How does a binder grip a surface where greasy side chains lie beside charged ones and exposed backbone? It has to cover the nonpolar parts without stripping water from polar groups that find no new partner. The site on this target, a response regulator receiver domain-containing protein from Dinghuibacter, poses that problem across two helices, a strand and the neighbouring loops.

The target sequence: MSSKCAVVLIDDNEVDLFLHEQLLLRAGSFGPVWSFTNPRRALDHLASLPYIDPTERYPIVLLLDIKMPDMDGFSFLDRLDALPASLRRRCHVVLLSATLQIGDTIRAEAHPSVEAFVTKPLTITKLAEIATLVA

The starting binder, a nanobody: EVQLVESGGGLVQPGGSLRLSCAASGFASSNYQAAWFRQAPGKEREFVAESRSDGSTSYGASVVGRFTMSRDDSKNTVYLQMNSLRAEDTAVYYCAALVETPGGITRLYWGQGTLVTVSS

Folding the sequences together gives this model.
Amino acid sequence: MSSKCAVVLIDDNEVDLFLHEQLLLRAGSFGPVWSFTNPRRALDHLASLPYIDPTERYPIVLLLDIKMPDMDGFSFLDRLDALPASLRRRCHVVLLSATLQIGDTIRAEAHPSVEAFVTKPLTITKLAEIATLVA
Amino acid sequence: EVQLVESGGGLVQPGGSLRLSCAASGFASSNYQAAWFRQAPGKEREFVAESRSDGSTSYGASVVGRFTMSRDDSKNTVYLQMNSLRAEDTAVYYCAALVETPGGITRLYWGQGTLVTVSS
């Protein structure tokens, strides 16, 4: 039986966050799902994982919105890069945006955890393809 | 499989011109974005030009006014017209494309590069 990955949703838009969380639960392809409107709280959660689940080695898919007030997706990625390497290597970032611009994707690619980009909204087909990134 | 192939590089004298091409294949293209980057020996990769999804273009400060990016969607080809070339434009030039897969994931692809040498 293959292990399922954890998912962290980070999006200040509460409606998008709710709809995407429900879609993930319906898809059934993922393990735990954590949702955050506040990217700082998402970082706190990630940093806590070695202490809460010290033996767990599940991959963690981060579904990260680029445009957020206060701390945008790029600032989040800078903070993620500062986490311990053992945790960072578990993280697989998929960036979400209502529109994707090539300049943003090239900027994001400089961060080693970034693996893919997706236009909103998420769909079952997109989630199936995202799941293949960590398999 | 998506592939990007740059061509048109070569040796040119200062003040000369070259036109680079980037031929894209392996996808049904009506809605991709493209960019040009360059890398001189011993330097970091440098932004040259981009074409955004709304059709607008932007250029790096070192090339603005001298380089023009264009595209021919019927051929899936992106161009970089380089005028008033200088020795400091010597670099390997790379194209990049942002392409959506049929599954709805968007990926960034890079070409192999084409060498431009500006020297007397």

All structures and binding effects described here come from computational models, and experiments might tell a different story. Residues are numbered sequentially along each chain, without an antibody numbering scheme. Each variant is built on and compared with the current lead, which at first is the starting nanobody.

What happens with L98V/L108H, in the binder's third binding loop, CDR3?

Result: The pair is predicted to destabilize the complex severely. In the lead, L98 rests against target L100, I102 and T105, while binder L108 covers target I102, I106 and E109. Valine is shorter and histidine more polar, so both could spoil the fit to this helix face, but the variant cannot be placed reliably enough to check.

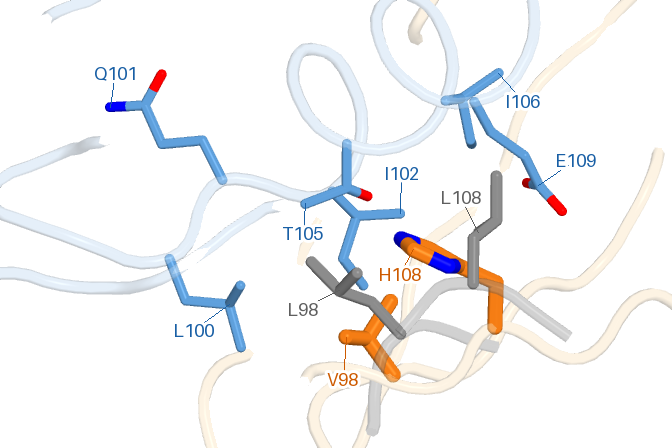
L98V/L108H near target L100, I102, T105, I106 and E109, with old side chains in gray, new ones in orange and target residues in blue. Each close-up shows one of several predicted models, with close polar atoms joined by dashes; a bond that most other predictions lack is treated as absent in the text.

How do arginines fare at the same positions, in L98R/L108R?

Result: Strong destabilization is predicted. The nanobody shifts, leaving R98 without a consistent partner and R108 bonding backbone to backbone with target E115. Some contacts form elsewhere, but binder Q33 loses its hydrogen bonds to the backbone of target L100 and I102, and binder A35 leaves target I102. The largely nonpolar patch probably accommodates charge poorly.

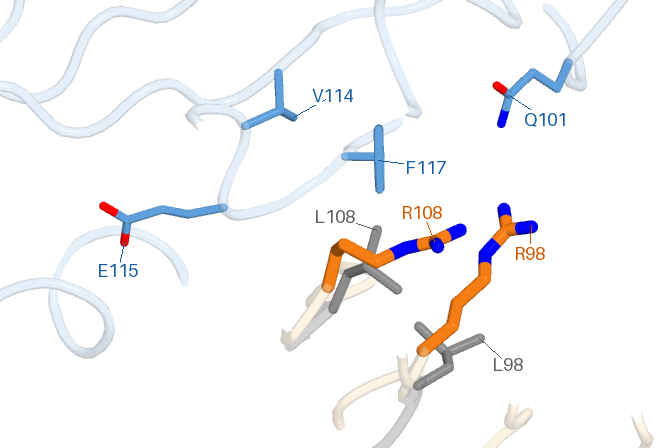
L98R/L108R, with the old binder laid onto the new pose, near target Q101, V114, E115 and F117.

What does E50K/G104L do, reversing a charge in CDR2 and adding a side chain in CDR3?

Result: Predicted stability is essentially unchanged, so the lead stays. K50 still lies against target I102 but lacks the glutamate's hydrogen bond to the backbone of target G103. Binder L104 reaches target E129, where glycine only grazed target V118 and K126. The changes may offset each other, or neither may matter much.

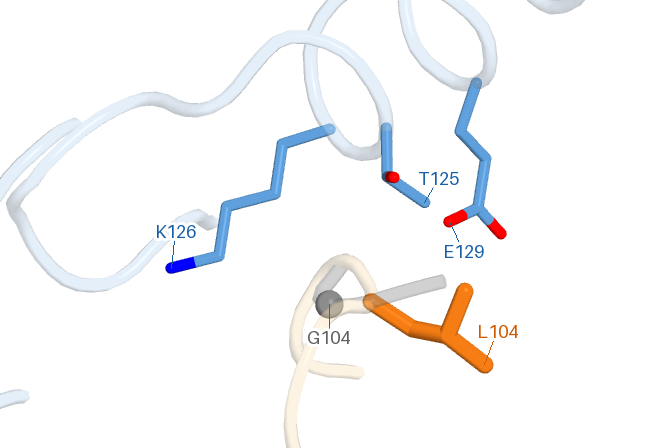
G104L beside target T125, K126 and E129.

What follows from R52I/E100L/G104Q, spanning CDR2 and CDR3?

Result: This set is predicted to destabilize the complex greatly, and no dependable binding arrangement emerges. The original residues only brush the target, at Q101, T119, and V118 and K126 respectively, so their contacts do not explain the loss. They might help shape the binder's loops.

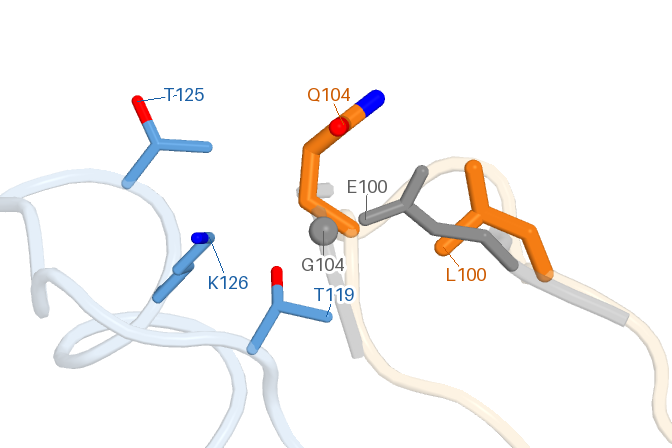
E100L/G104Q near target T119, T125 and K126.

How does the complex respond to L98N/I105R in CDR3?

Result: The model predicts a large destabilization, with no trustworthy placement. In the lead, L98 covers the patch around target I102, and binder I105 leans on target E129 and I130 in the other helix. Making both polar plausibly removes hydrophobic contact on each side of the site.

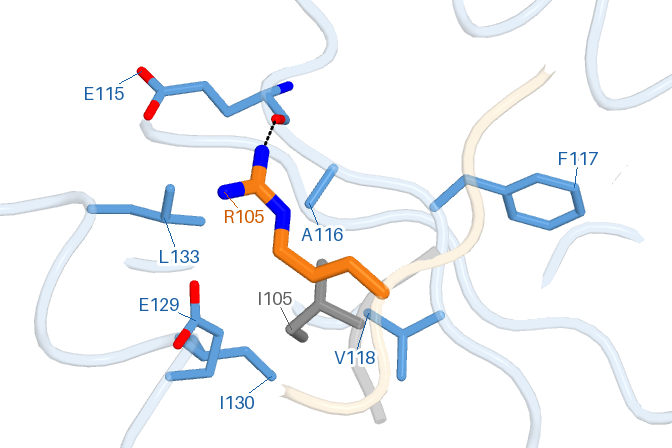
I105R near target V118, E129, I130 and L133.

What about Q33E/S53R/I105V, with a substitution in each CDR?

Result: The variant is predicted to destabilize the complex. E33 keeps a hydrogen bond to the backbone of target I102 but loses that to L100, perhaps because a carboxylate cannot donate as glutamine's amide can. Binder R53 gives up serine's bond to target Q101, and framework W110 loses its bond to target E109. Binder V105 meets target V118 and E129, and nearby CDR3 residues also gain contact with E129, apparently without compensating.

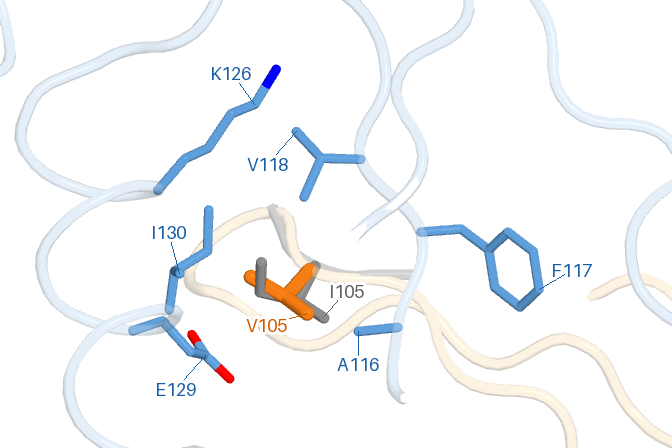
I105V beside target V118, E129 and I130.

What happens when two CDR3 side chains each lose a methyl group, in T101S/I105V?

Result: The pair is predicted to stabilize the complex and becomes the current lead. S101 hydrogen-bonds to target E129, which threonine hardly reached. Binder V105 stays against E129 while releasing target I130. The new bond is a plausible source of the gain, though neither substitution is tested alone.

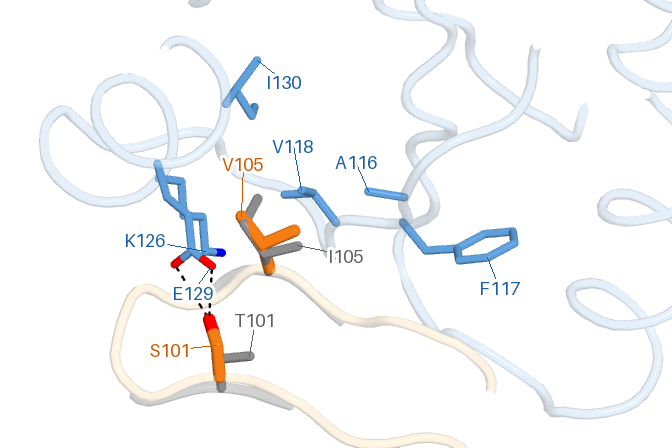
T101S/I105V near target V118, K126, E129 and I130.

What comes of enlarging three CDR3 residues with L98F/S101F/G104A?

Result: A steep loss of stability is predicted, and the binding geometry becomes uncertain. Phenylalanine cannot reproduce the hydrogen bond from binder S101 to target E129, and a rigid ring may fit poorly where binder L98 meets target I102 and T105. Alanine could also restrict the loop at a glycine that makes little contact.

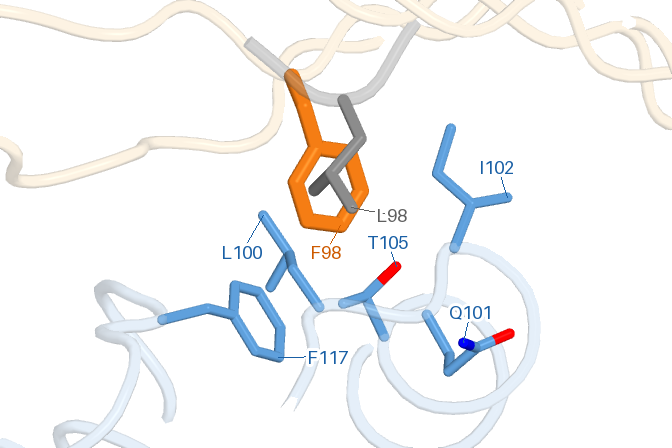
L98F near target L100, I102, T105 and F117.

How does Q33D/T106L, in CDR1 and CDR3, compare with the lead?

Result: It is predicted to destabilize the complex. The shorter D33 loses glutamine's hydrogen bonds to the backbone of target L100 and I102. Binder L106 preserves the backbone pairing with target F117 and trades contact with target L100 for V118. The lost bonds make position 33 the likelier cause.

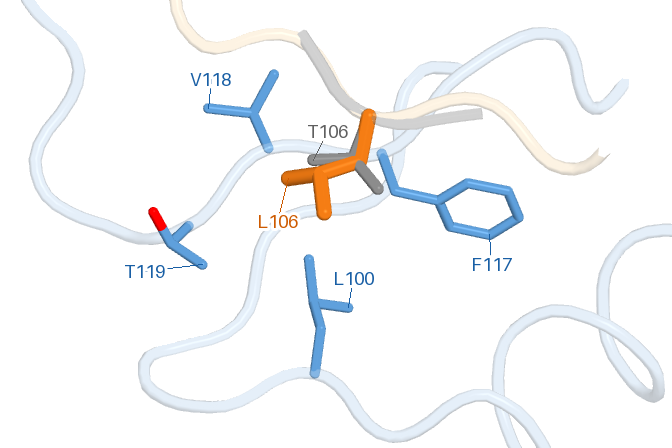
T106L beside target L100, F117, V118 and T119.

What is the effect of A96D/G103E/L108H, all in CDR3?

Result: The complex is predicted to be much less stable, with no reliable structure to inspect. Binder A96 sits at the fringe of target I102, and binder G103 near target E129, so the new acids may face a nonpolar surface and a like charge. Histidine also replaces the leucine that covers target I102, I106 and E109.

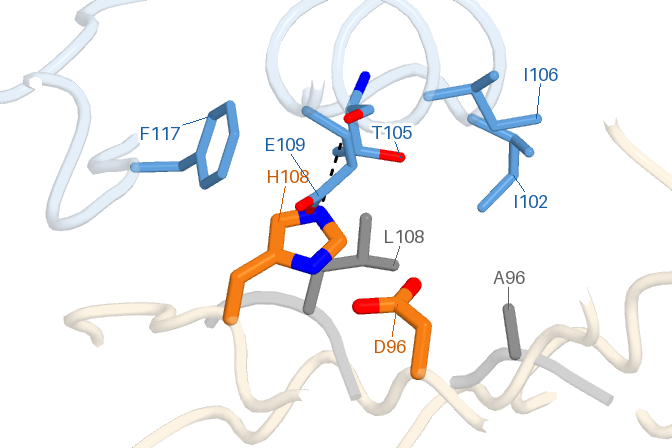
A96D/L108H near target I102, T105, I106 and E109.

What does Q33R do on its own in CDR1?

Result: This substitution is predicted to destabilize the complex. Arginine keeps the hydrogen bond to the backbone of target L100 but drops the one to I102. Glutamine can both donate and accept, which probably lets it bridge backbone groups that arginine, glutamate and aspartate cannot satisfy together.

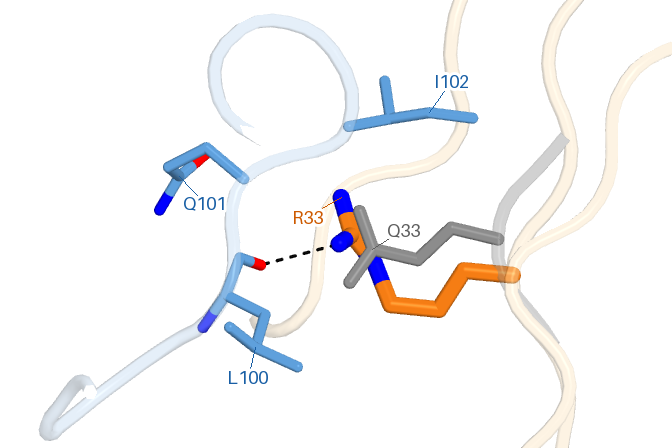
Q33R beside target L100, Q101 and I102.

Where does L98M/G104S/V105T in CDR3 take the design?

Result: Destabilization is predicted. M98 retains leucine's partners and adds target L100 and Q101, while binder S104 remains peripheral. Binder T105 adds contact with target A116 and V118 and hydrogen-bonds to E129, but binder S101 loses its own bond to that glutamate. The contacts do not clearly explain the outcome, since the substituted residues touch more of the target overall.

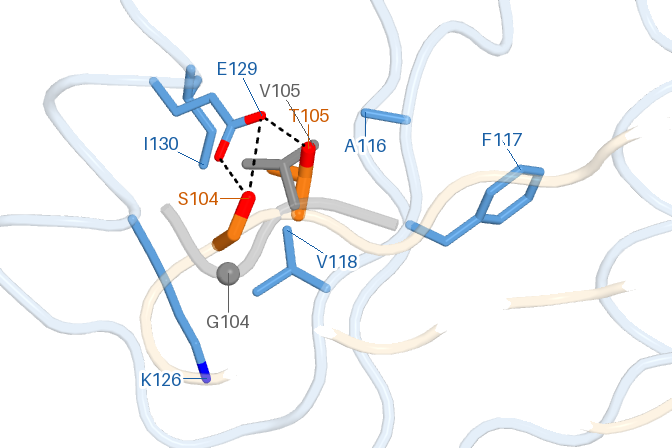
G104S/V105T near target A116, V118, K126 and E129.

What if L98H/V105I introduces a histidine and restores the starting isoleucine?

Result: The pair is predicted to destabilize the complex sharply. H98 touches target L100 as well as I102 and T105, and binder I105 reaches target V118 and I130 as well as E129. Lost contact is therefore no explanation. Burying a polar ring in leucine's place may be costly, and the reversion may contribute.

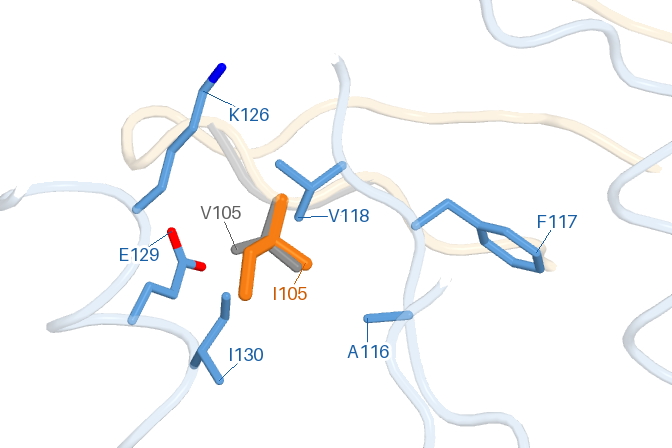
V105I beside target V118, E129 and I130.

How does T106W fare where CDR3 runs along the target's strand?

Result: It is predicted to stabilize the complex and is carried into the current lead. Like threonine, tryptophan lies against target L100 and F117 and pairs with the F117 backbone. With the partners unchanged, the gain probably comes from covering their nonpolar surfaces more fully.

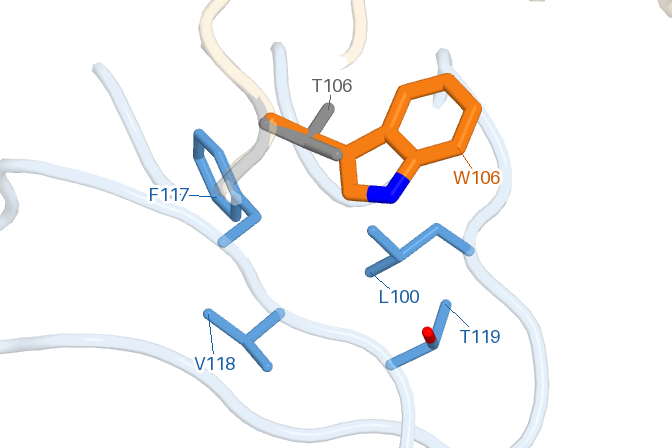
T106W beside target L100, F117, V118 and T119.

What happens with N31I/G103R/W106L, across CDR1 and CDR3?

Result: The combination is predicted to stabilize the complex and becomes the current lead. L106 keeps tryptophan's contacts and adds target V118. Binder R103 rests against target E129 in place of glycine's backbone hydrogen bond, bringing positive charge near the acid, while binder I31, like the asparagine before it, has no lasting contact. Binder L98, L108 and W110 also gain contact with target L100, T105 and E109, respectively. No single substitution can take the credit.

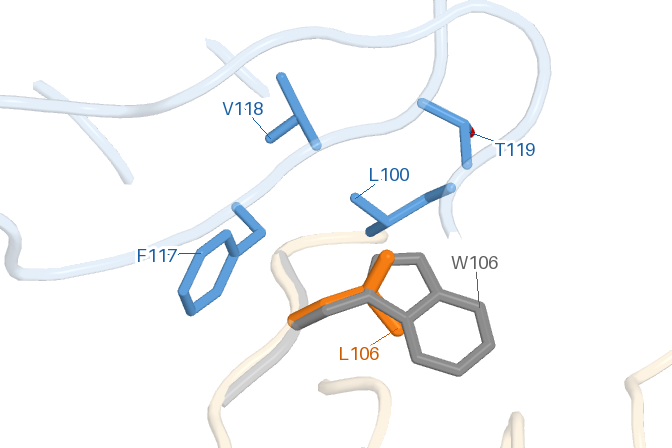
W106L beside target L100, F117, V118 and T119.

What does A35V/V105R, also in CDR1 and CDR3, change?

Result: A large destabilization is predicted. V35 touches target I102, as alanine did. Binder R105 forms a salt bridge with target E129, but the lead's bridge from binder R107 to that residue disappears, and binder positions 105 and 106 both lose target V118. The arginine may simply displace an existing ion pair at the expense of nonpolar packing.

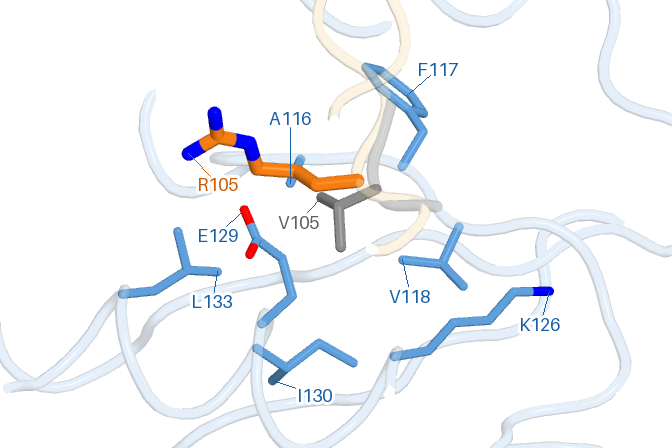
V105R near target A116, V118 and E129.

How does L98F/S101N/V105I in CDR3 compare?

Result: It is predicted to destabilize the complex heavily, leaving the binder's position unresolved. In the lead, L98 fits against target L100, I102 and T105, binder S101 bonds to target E129, and binder V105 covers target V118 and E129. Each replacement is bulkier, so crowding is a reasonable guess.

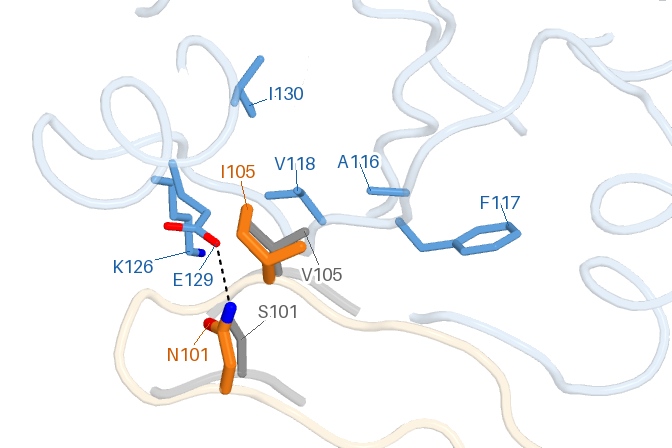
S101N/V105I near target V118, K126, E129 and I130.

The best design overall carries N31I/T101S/G103R/I105V/T106L relative to the start. It is predicted to form a far more stable complex, with a confidently modelled interface.

Its sequence: EVQLVESGGGLVQPGGSLRLSCAASGFASSIYQAAWFRQAPGKEREFVAESRSDGSTSYGASVVGRFTMSRDDSKNTVYLQMNSLRAEDTAVYYCAALVESPRGVLRLYWGQGTLVTVSS

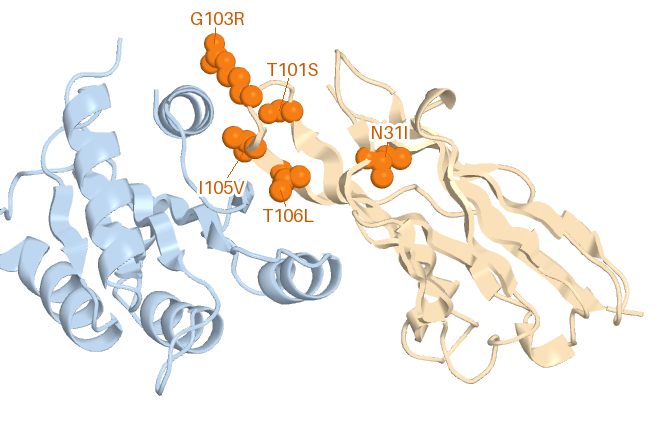
The whole final complex, with the target in pale blue, the binder in pale orange and side chains that differ from the start as orange spheres.

On the target helix running from I102 to E109, the predictions favor a nonpolar cover: leucines at binder positions 98 and 108, supported by A35 and framework F37 and W110. Every variant replacing either leucine fares worse, although each also carries another substitution. Beside that patch, they favor glutamine at binder position 33 to bond with the backbone of target L100 and I102.

Along the strand, they favor a sizeable hydrophobic residue at binder position 106, leucine or tryptophan, with its backbone paired to target F117. Around target E129, the preferred binder arrangement combines a small hydrogen-bond donor at 101, a compact valine at 105, and arginines at 103 and 107, the latter making the salt bridge.

The predictions argue against charge at binder position 33, polar or aromatic replacements for the leucines at 98 and 108, and arginine at 105. They also caution against judging a substitution by its new contacts alone, since an added hydrogen bond or salt bridge can cost one that is already there.